A binder for this site has to satisfy acidic and basic side chains that lie close together, while also covering nonpolar patches and pairing with exposed loop backbone. The target is a bacterial nucleotidyl transferase of the AbiEii/AbiGii toxin family, and the starting design is a helical minibinder of 63 residues.

Target sequence: MSCFVANNSAFYFDILYPFQDRAIQAINRADTGFYLTGGTAASRGYLQHRFSDDLDYFVNDDNRFGLWVERIIQSLNKEWKCEVLMKEERFARLNLVQKDLSLKIEMINDVPARVGDIQNHPILGRLDSAENILANKVTALLDREEPKDLADIWGFCCQKNLSLQAAITDAQSKAAGVFPADLGRALCSVQKADWESIRWIQAPPVETFISQLNQLGESLLLVK

Starting binder: NPFRRLRRLLRNVGTEEGREEFRREYREVIEEYKDDPEMLRKLKFFRATVIRNLKGVLDAFFR

Folding the sequences together gives this model.
């Protein structure tokens, strides 16, 4: 067994995730419409498949975004040095600093539509639905082609048995330019290097990961 | 299809030249479809999705 896996576990479970939890509590106290989504929501909320560094918070085309970003900054500043790296109309990026440890927090005013229900998680707070996270990962894979998005699609579709076709329909309801054939080609193009770059908690066999994503992709390319 | 063209340009946004090319094409697509409210709504959603997914290129959409 790899010592690398053990070292990652100690940092995440004993150091970073407790810091994430405290930041989440402070964000919840700000009493905003933001919900936790993205990679950390996917992993810590549902899949437990890979480590995730950042906190991603969304609202949906809400003109209170700026007010709510300020409330979160004020709540976080009560406990930590909160660096505002970027603050725009639809996007904010914060860096929370505690001694030698930092935590990136990103807040986004997303498209008007979302799917599924916000969950009330005892640790993660207001947590995005699995369906909405998966739909967002479908468009992310098309836009940026990052291995972590492949890991999340694999986890939801191949381990939790969510329907990729439903996820495509959901993505199409939220965004333009979601073409099943494009997604199919991306899923069929998965390489060993993609698997190697993912910080797995418990890595699946590489051949299983690639084969299962290829099967999903082939199903999209063969649909009439 | 303008969305496939725009998405292809996202591959080059690691450079300032690529970001400028994307901004130029996006503006041209908006002008081309200025009388099509449905397409303009779709382009707004596409832009918001790109901002979400490619946050390192936010300058392309705020300037």
């Amino acid at each position: 067994m790899s010592c690398f896996v053990a070292n990652n576990s100690a940092f995440y479970f004993d150091i970073l995730y407790p810091f994430q939890d405290r930041a989440i509590q402070a964000i919840n106290r700000a009493d905003t419409g933001f919900y936790l989504t993205g990679g950390t929501a996917a992993s810590r909320g549902y899949l437990q498949h890979r480590f995730s560094d950042d906190l991603d918070y969304f609202v949906n085309d809400d003109n209170r975004f700026g007010l709510w970003v300020e409330r979160i900054i004020q709540s976080l500043n009560k406990e930590w040095k909160c660096e505002v790296l970027m603050k725009e109309e639809r996007f904010a990026r914060l860096n929370l600093v505690q001694k030698d440890l930092s935590l990136k927090i990103e807040m986004i005013n997303d498209v008007p539509a979302r799917v599924g229900d916000i969950q009330n998680h005892p640790i993660l707070g207001r947590l995005d639905s699995a369906e909405n996270i998966l739909a967002n990962k479908v468009t992310a894979l098309l836009d940026r082609e990052e291995p972590k998005d492949l890991a999340d699609i694999w986890g939801f579709c191949c381990q939790k048995n969510l329907s990729l076709q439903a996820a495509i329909t959901d993505a199409q309801s939220k965004a333009a330019g979601v073409f099943p054939a494009d997604l199919g080609r991306a899923l069929c193009s998965v390489q060993k290097a993609d698997w190697e770059s993912i910080r797995w908690i418990q890595a699946p066999p590489v051949e299983t990961f690639i084969s299962q994503l290829n099967q999903l992709g082939e199903s999209l390319l063969l649909v009439k | 299809n303008p969305f496939r063209r725009l998405r292809r340009l996202l591959r080059n946004v690691g450079t300032e030249e690529g970001r400028e090319e994307f901004r130029r094409e996006y503006r041209e697509v908006i002008e081309e479809y200025k009388d099509d409210p449905e397409m303009l709504r779709k382009l707004k959603f596409f832009r918001a999705t790109v901002i979400r997914n490619l946050k390192g290129v936010l300058d392309a959409f705020f300037r």

The binder meets the target mainly through helices 1 and 3. Each round makes one mutation in the baseline, the best design so far, and compares the two. All structures and binding effects here are computed estimates, which only experiments could confirm.

## Round 1: D59E

After D59E, in helix 4, the binder is predicted to bind tighter. The aspartate has no lasting contact with the target. Glutamate, one methylene longer, rests against target E88 and hydrogen bonds to the backbone of E89 and R90. The extra reach seems to outweigh the cost of bringing a carboxylate near the acidic E88 and E89. D59E enters the baseline.

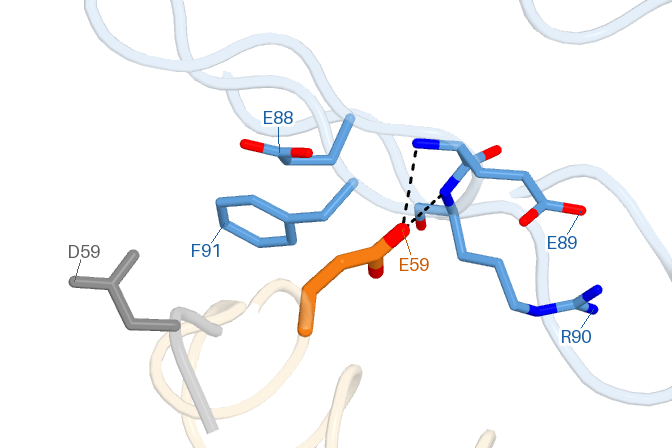
D59E near target E88, E89, R90 and F91, with the old binder laid onto the new pose, the old side chain gray, the new one orange and target residues blue. Only one of the repeated predictions is pictured each time, with dashes for its possible hydrogen bonds; the discussion ignores those that don't recur across predictions.

## Round 2: K42G

According to the prediction, the K42G variant binds far worse than the baseline. In helix 3, the lysine lies against target A176, which glycine only grazes, and binder F45 also loses contact with target V111. Lost packing and glycine's tendency to loosen helices may both contribute. K42 stays.

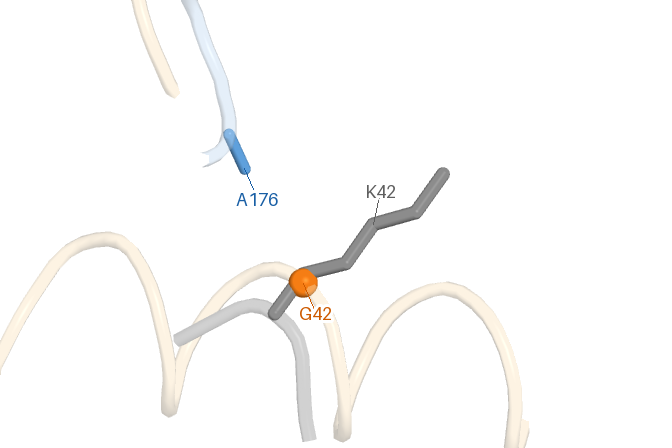
K42G beside target A176.

## Round 3: R4L

In the R4L variant, predicted recognition of the target is poorer than in the baseline. The helix 1 arginine lies on target F179 and forms a salt bridge with D182, though close to the positive R185. Leucine keeps only the F179 contact, and binder N1, F45 and L54 lose contacts too. Escaping the like charge apparently does not repay leaving D182 without a partner, and the mutation is dropped.

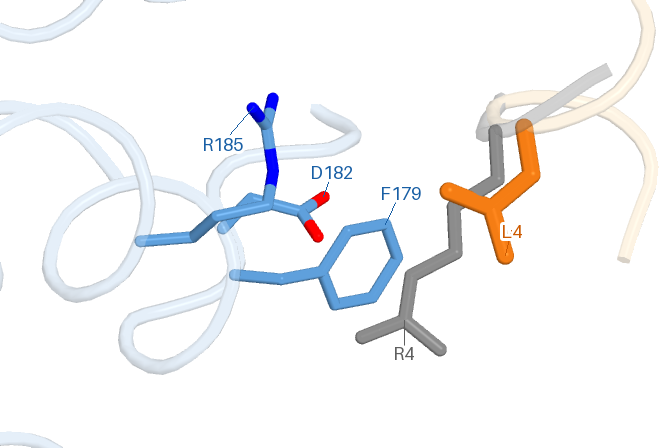
R4L with target F179, D182 and R185.

## Round 4: K55R

What is modeled here is K55R, and it appears to leave binding about the same. From the loop after helix 3, the lysine forms salt bridges with target D56 and E106. Arginine pairs with target E146 instead and has the basic K104 and K148 nearby, in addition to R144. Packing against target F91 and the backbone hydrogen bond to R93 persist. The exchange looks even, and the baseline keeps K55.

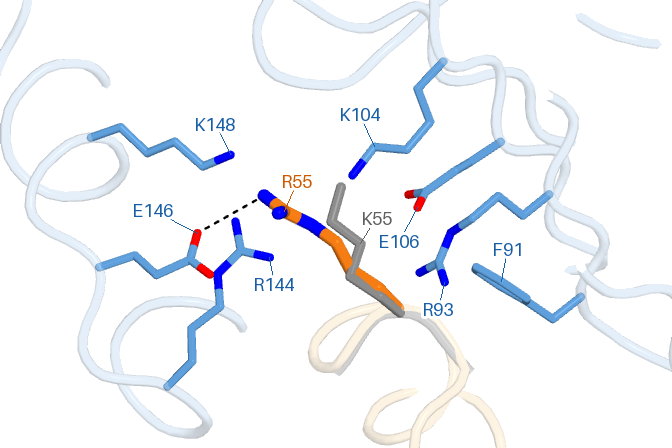
K55R among target F91, R93, K104, E106, R144, E146 and K148.

## Round 5: A48I

After A48I, in helix 3, the binder is expected to bind tighter. Alanine scarcely reaches target R90 and V111, whereas isoleucine packs against both and against D110. The larger side chain probably fills spare room at the interface, enough to offset a lost contact between binder L54 and target R144. A48I joins D59E in the baseline.

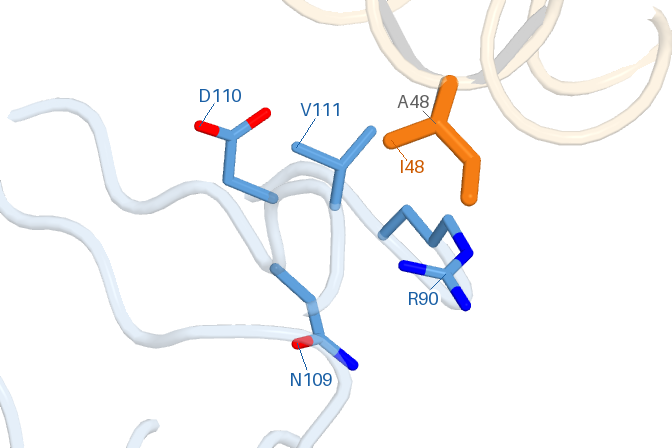
A48I facing target R90, N109, D110 and V111.

## Round 6: R4H

The prediction has the R4H variant binding better than the baseline. Histidine keeps the contact with target F179, replaces the salt bridge to D182 with a hydrogen bond, and removes the like charge near R185. Being polar but mostly uncharged at neutral pH, it plausibly relieves repulsion while still partnering D182, which leucine cannot do. R4H is carried forward.

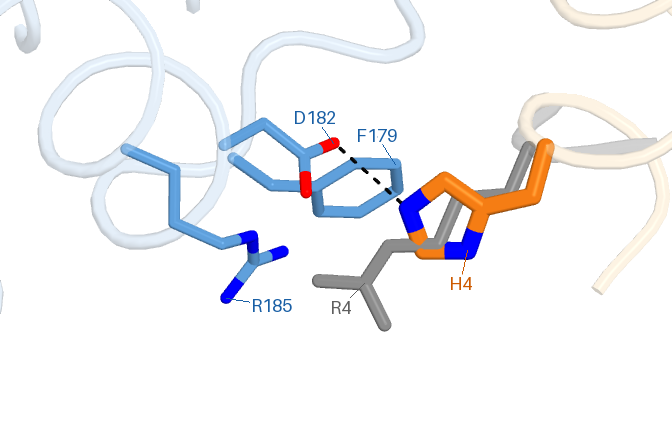
R4H with target F179, D182 and R185.

## Round 7: K55R

With K55R made on the updated baseline, predicted recognition is about equal to that with lysine. Arginine again trades the salt bridges to target D56 and E106 for pairing with E146, and preserves the contacts with F91 and R93. Either long cation seems able to find an acidic partner here. K55 remains.

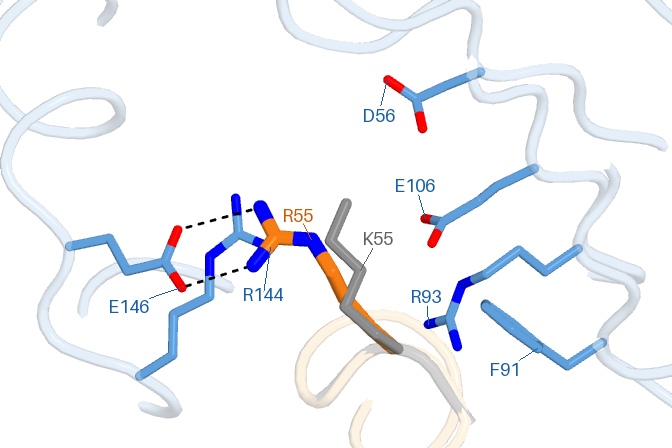
K55R among target D56, F91, R93, E106, R144 and E146.

## Round 8: I48F

The mutation modeled in this case is I48F, and it appears to impair binding severely. Phenylalanine still touches target R90 and V111 but loses D110, while binder R52 gains a hydrogen bond to target T139. Taken with alanine, this suggests a space that a branched aliphatic group fills well and a broad, rigid ring fits poorly. I48 is retained.

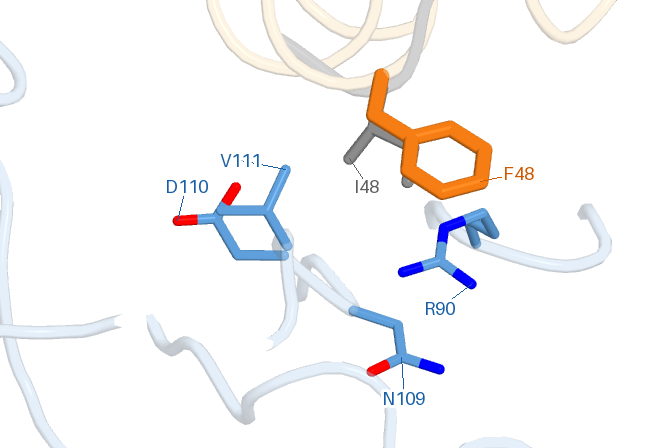
I48F facing target R90, N109, D110 and V111.

## Round 9: K42F

After K42F, the binder is predicted to bind far more loosely. The lysine rests on target A176, but the variant cannot be placed reliably on the target, so there are no new contacts to interpret. The ring may be hard to accommodate, though that is conjecture. The baseline is unchanged.

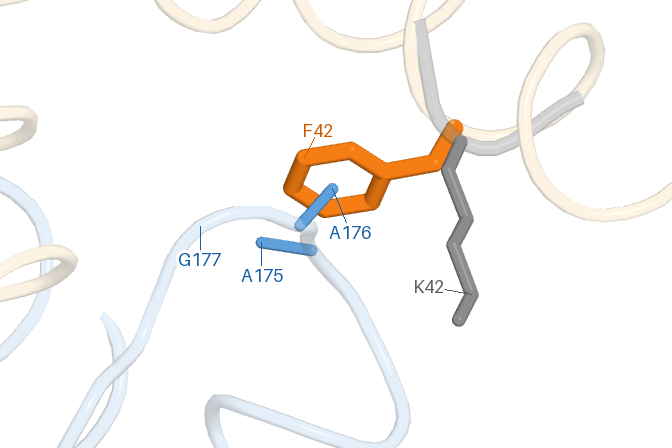
K42F near target A175, A176 and G177, with the variant laid onto the earlier design's pose.

## Round 10: K55T

According to the prediction, the K55T variant binds worse than the baseline. Threonine still touches target F91 and hydrogen bonds to R93 and E106, but the salt bridges disappear. Binder E59 also gives up its contacts with target E88 and the E89 backbone, and picks up M86. Since arginine is tolerated, the loss of charge and reach is a reasonable explanation. Lysine is kept.

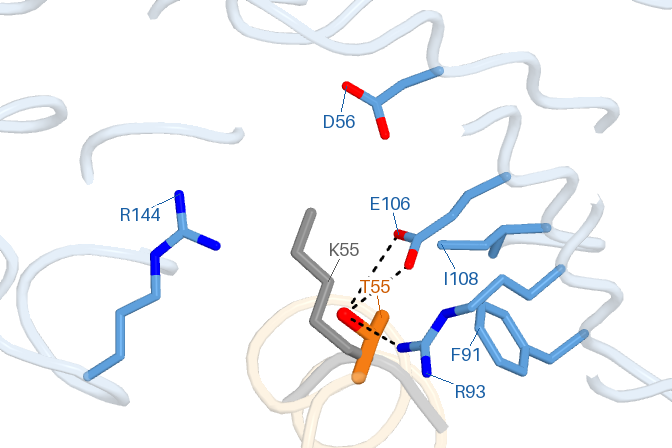
K55T among target D56, F91, R93, E106, I108 and R144.

## Round 11: K42I

In the K42I variant, computed recognition is much poorer than in the baseline. Isoleucine meets target A176 as lysine does. Binder T49 even gains contact with target A175, and binder R52 and N53 gain hydrogen bonds to target T139. The contacts do not explain this result, a reminder that more of them need not mean a better design. K42 stays.

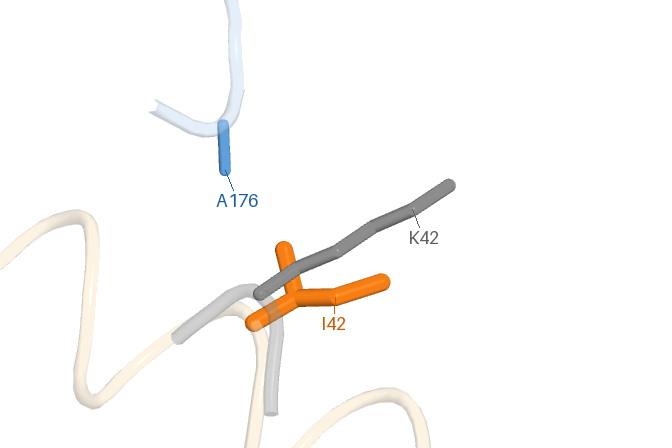
K42I beside target A176.

## Round 12: L10H

Modeled next is L10H, in helix 1, and it appears to weaken binding. Leucine lies against target D143. Histidine does too and adds a hydrogen bond to its backbone, while binder R52 gains one to target T139. The contacts show no obvious loss, but stripping water from a polar ring may cost more than these bonds return. L10 remains.

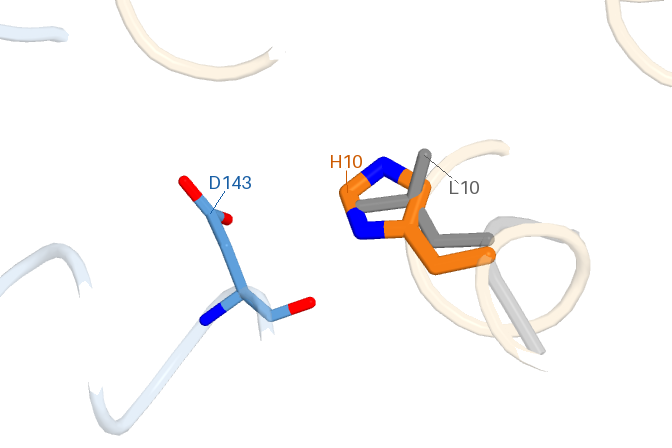
L10H beside target D143.

## Round 13: R52Y

After R52Y, in helix 3, the binder is expected to bind more loosely. Arginine packs against target F58 and I108, forms a salt bridge with D110 and hydrogen bonds to N136. Tyrosine retains F58 and I108 but abandons D110 and N136, hydrogen bonding to target D56 instead. That bond and a new contact between binder I51 and target F91 apparently cannot replace the guanidinium's interactions. R52 is kept.

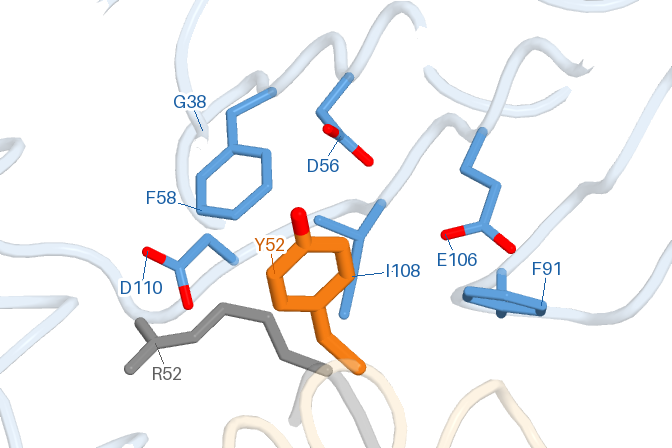
R52Y with target residues including D56, F58, F91, I108 and D110.

## Round 14: H4K

By the prediction, the H4K variant binds worse than the baseline. Lysine keeps the contact with target F179 and restores the salt bridge to D182, along with the positive charge near R185. Elsewhere, binder K44 approaches the like-charged target R90, and binder R52 hydrogen bonds to target T139. The resemblance to arginine supports the inference that a neutral partner for D182 suits this spot. H4 stays.

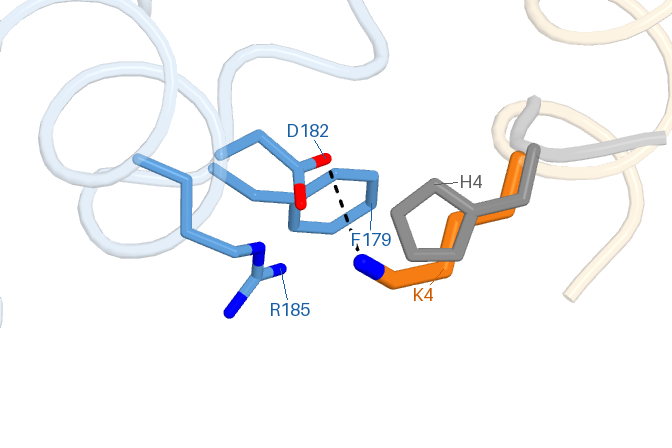
H4K with target F179, D182 and R185.

## Round 15: F3L

In the F3L variant, predicted recognition falls far below that of the baseline. The helix 1 phenylalanine spans target A176, G177 and F179. Leucine covers A176 and G177 but misses F179, and a new contact between binder T49 and target A175 does not compensate. The ring's breadth probably matters for covering this loop, and F3 is retained.

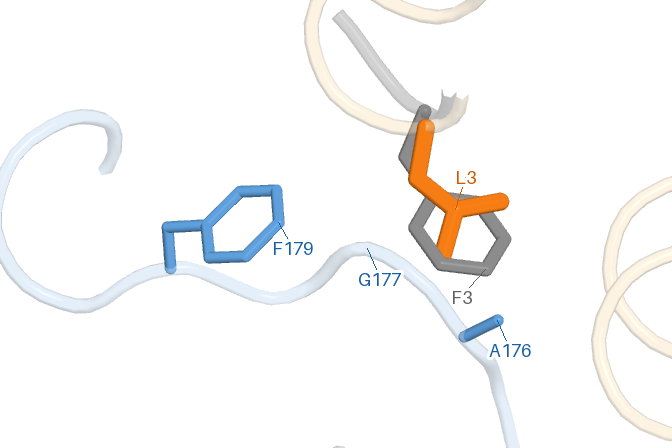
F3L against target A176, G177 and F179.

## Round 16: F45N

What is modeled here is F45N, in helix 3, and it appears to leave binding essentially unaffected. Phenylalanine touches target V111 and P112, and asparagine only V111. Binder N1 and E59 also stop packing against target F179 and R90, respectively. These contacts seem to contribute little, but with no gain the baseline keeps F45.

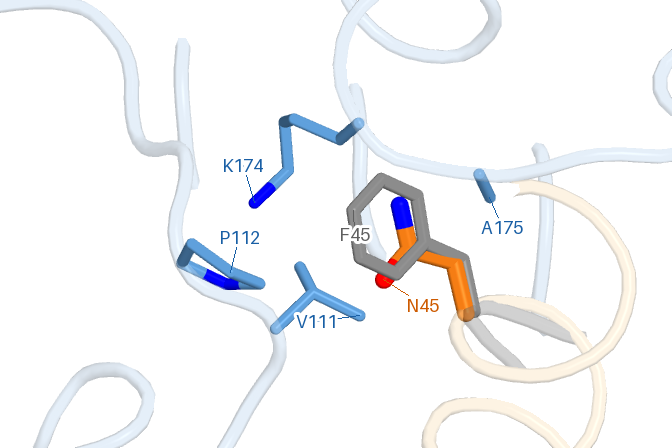
F45N near target V111, P112, K174 and A175.

## Round 17: R7H

After R7H, in helix 1, the binder is predicted to bind more loosely. Arginine hydrogen bonds to the backbone of target L142 and G177 and forms a salt bridge with D143. Histidine keeps the L142 contacts but loses G177 and merely touches D143, and binder N1 leaves target F179. Unlike position 4, this position seems to use arginine's full length and charge. R7 stays.

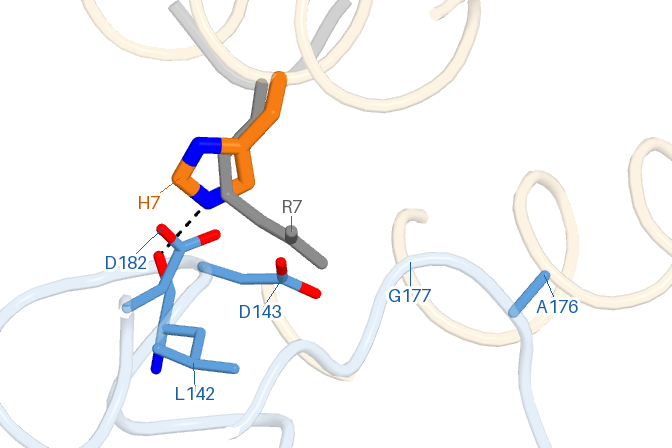
R7H among target L142, D143, A176, G177 and D182.

## The resulting design

The best design carries R4H, A48I and D59E. It is predicted to bind far better than the starting design, and its interface is modeled with confidence.

Final binder: NPFHRLRRLLRNVGTEEGREEFRREYREVIEEYKDDPEMLRKLKFFRITVIRNLKGVLEAFFR

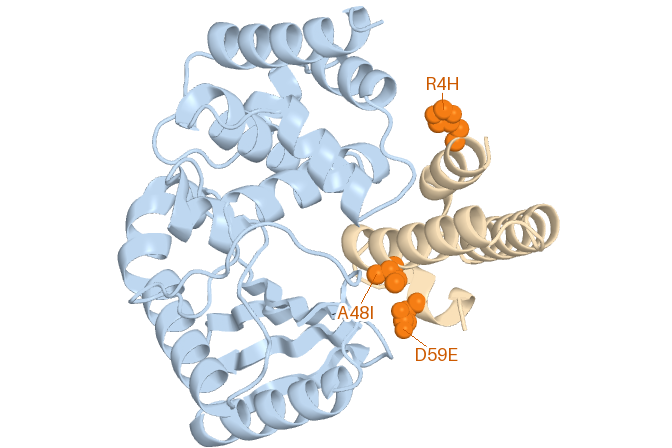
The final complex, with the target pale blue, the binder pale orange and the mutated side chains H4, I48 and E59 as orange spheres.

## What this target wants from a binder

On binder helix 1, the predictions favor an aromatic ring at position 3 to cover target A176, G177 and F179, and histidine at 4 to hydrogen bond with target D182. Arginine at 7 and leucine at 10 are preferred against target D143.

On helix 3, they favor lysine at 42, for reasons the contacts leave open, a medium-sized branched side chain at 48, and arginine at 52 to combine packing with a salt bridge to target D110. Position 45 tolerates asparagine. Beyond that helix, position 55 does best with lysine or arginine, and 59 with a glutamate that reaches the backbone of target E89 and R90. Binder R11 and N53 also make polar contacts, but their importance is untested.

The predictions argue against leucine or a full positive charge at binder position 4, a bulky ring at 48, and glycine or the tested hydrophobic residues at 42. They also disfavor shrinking the side chain at 3, placing histidine at 10, and giving up the salt bridges at 7, 52 and 55.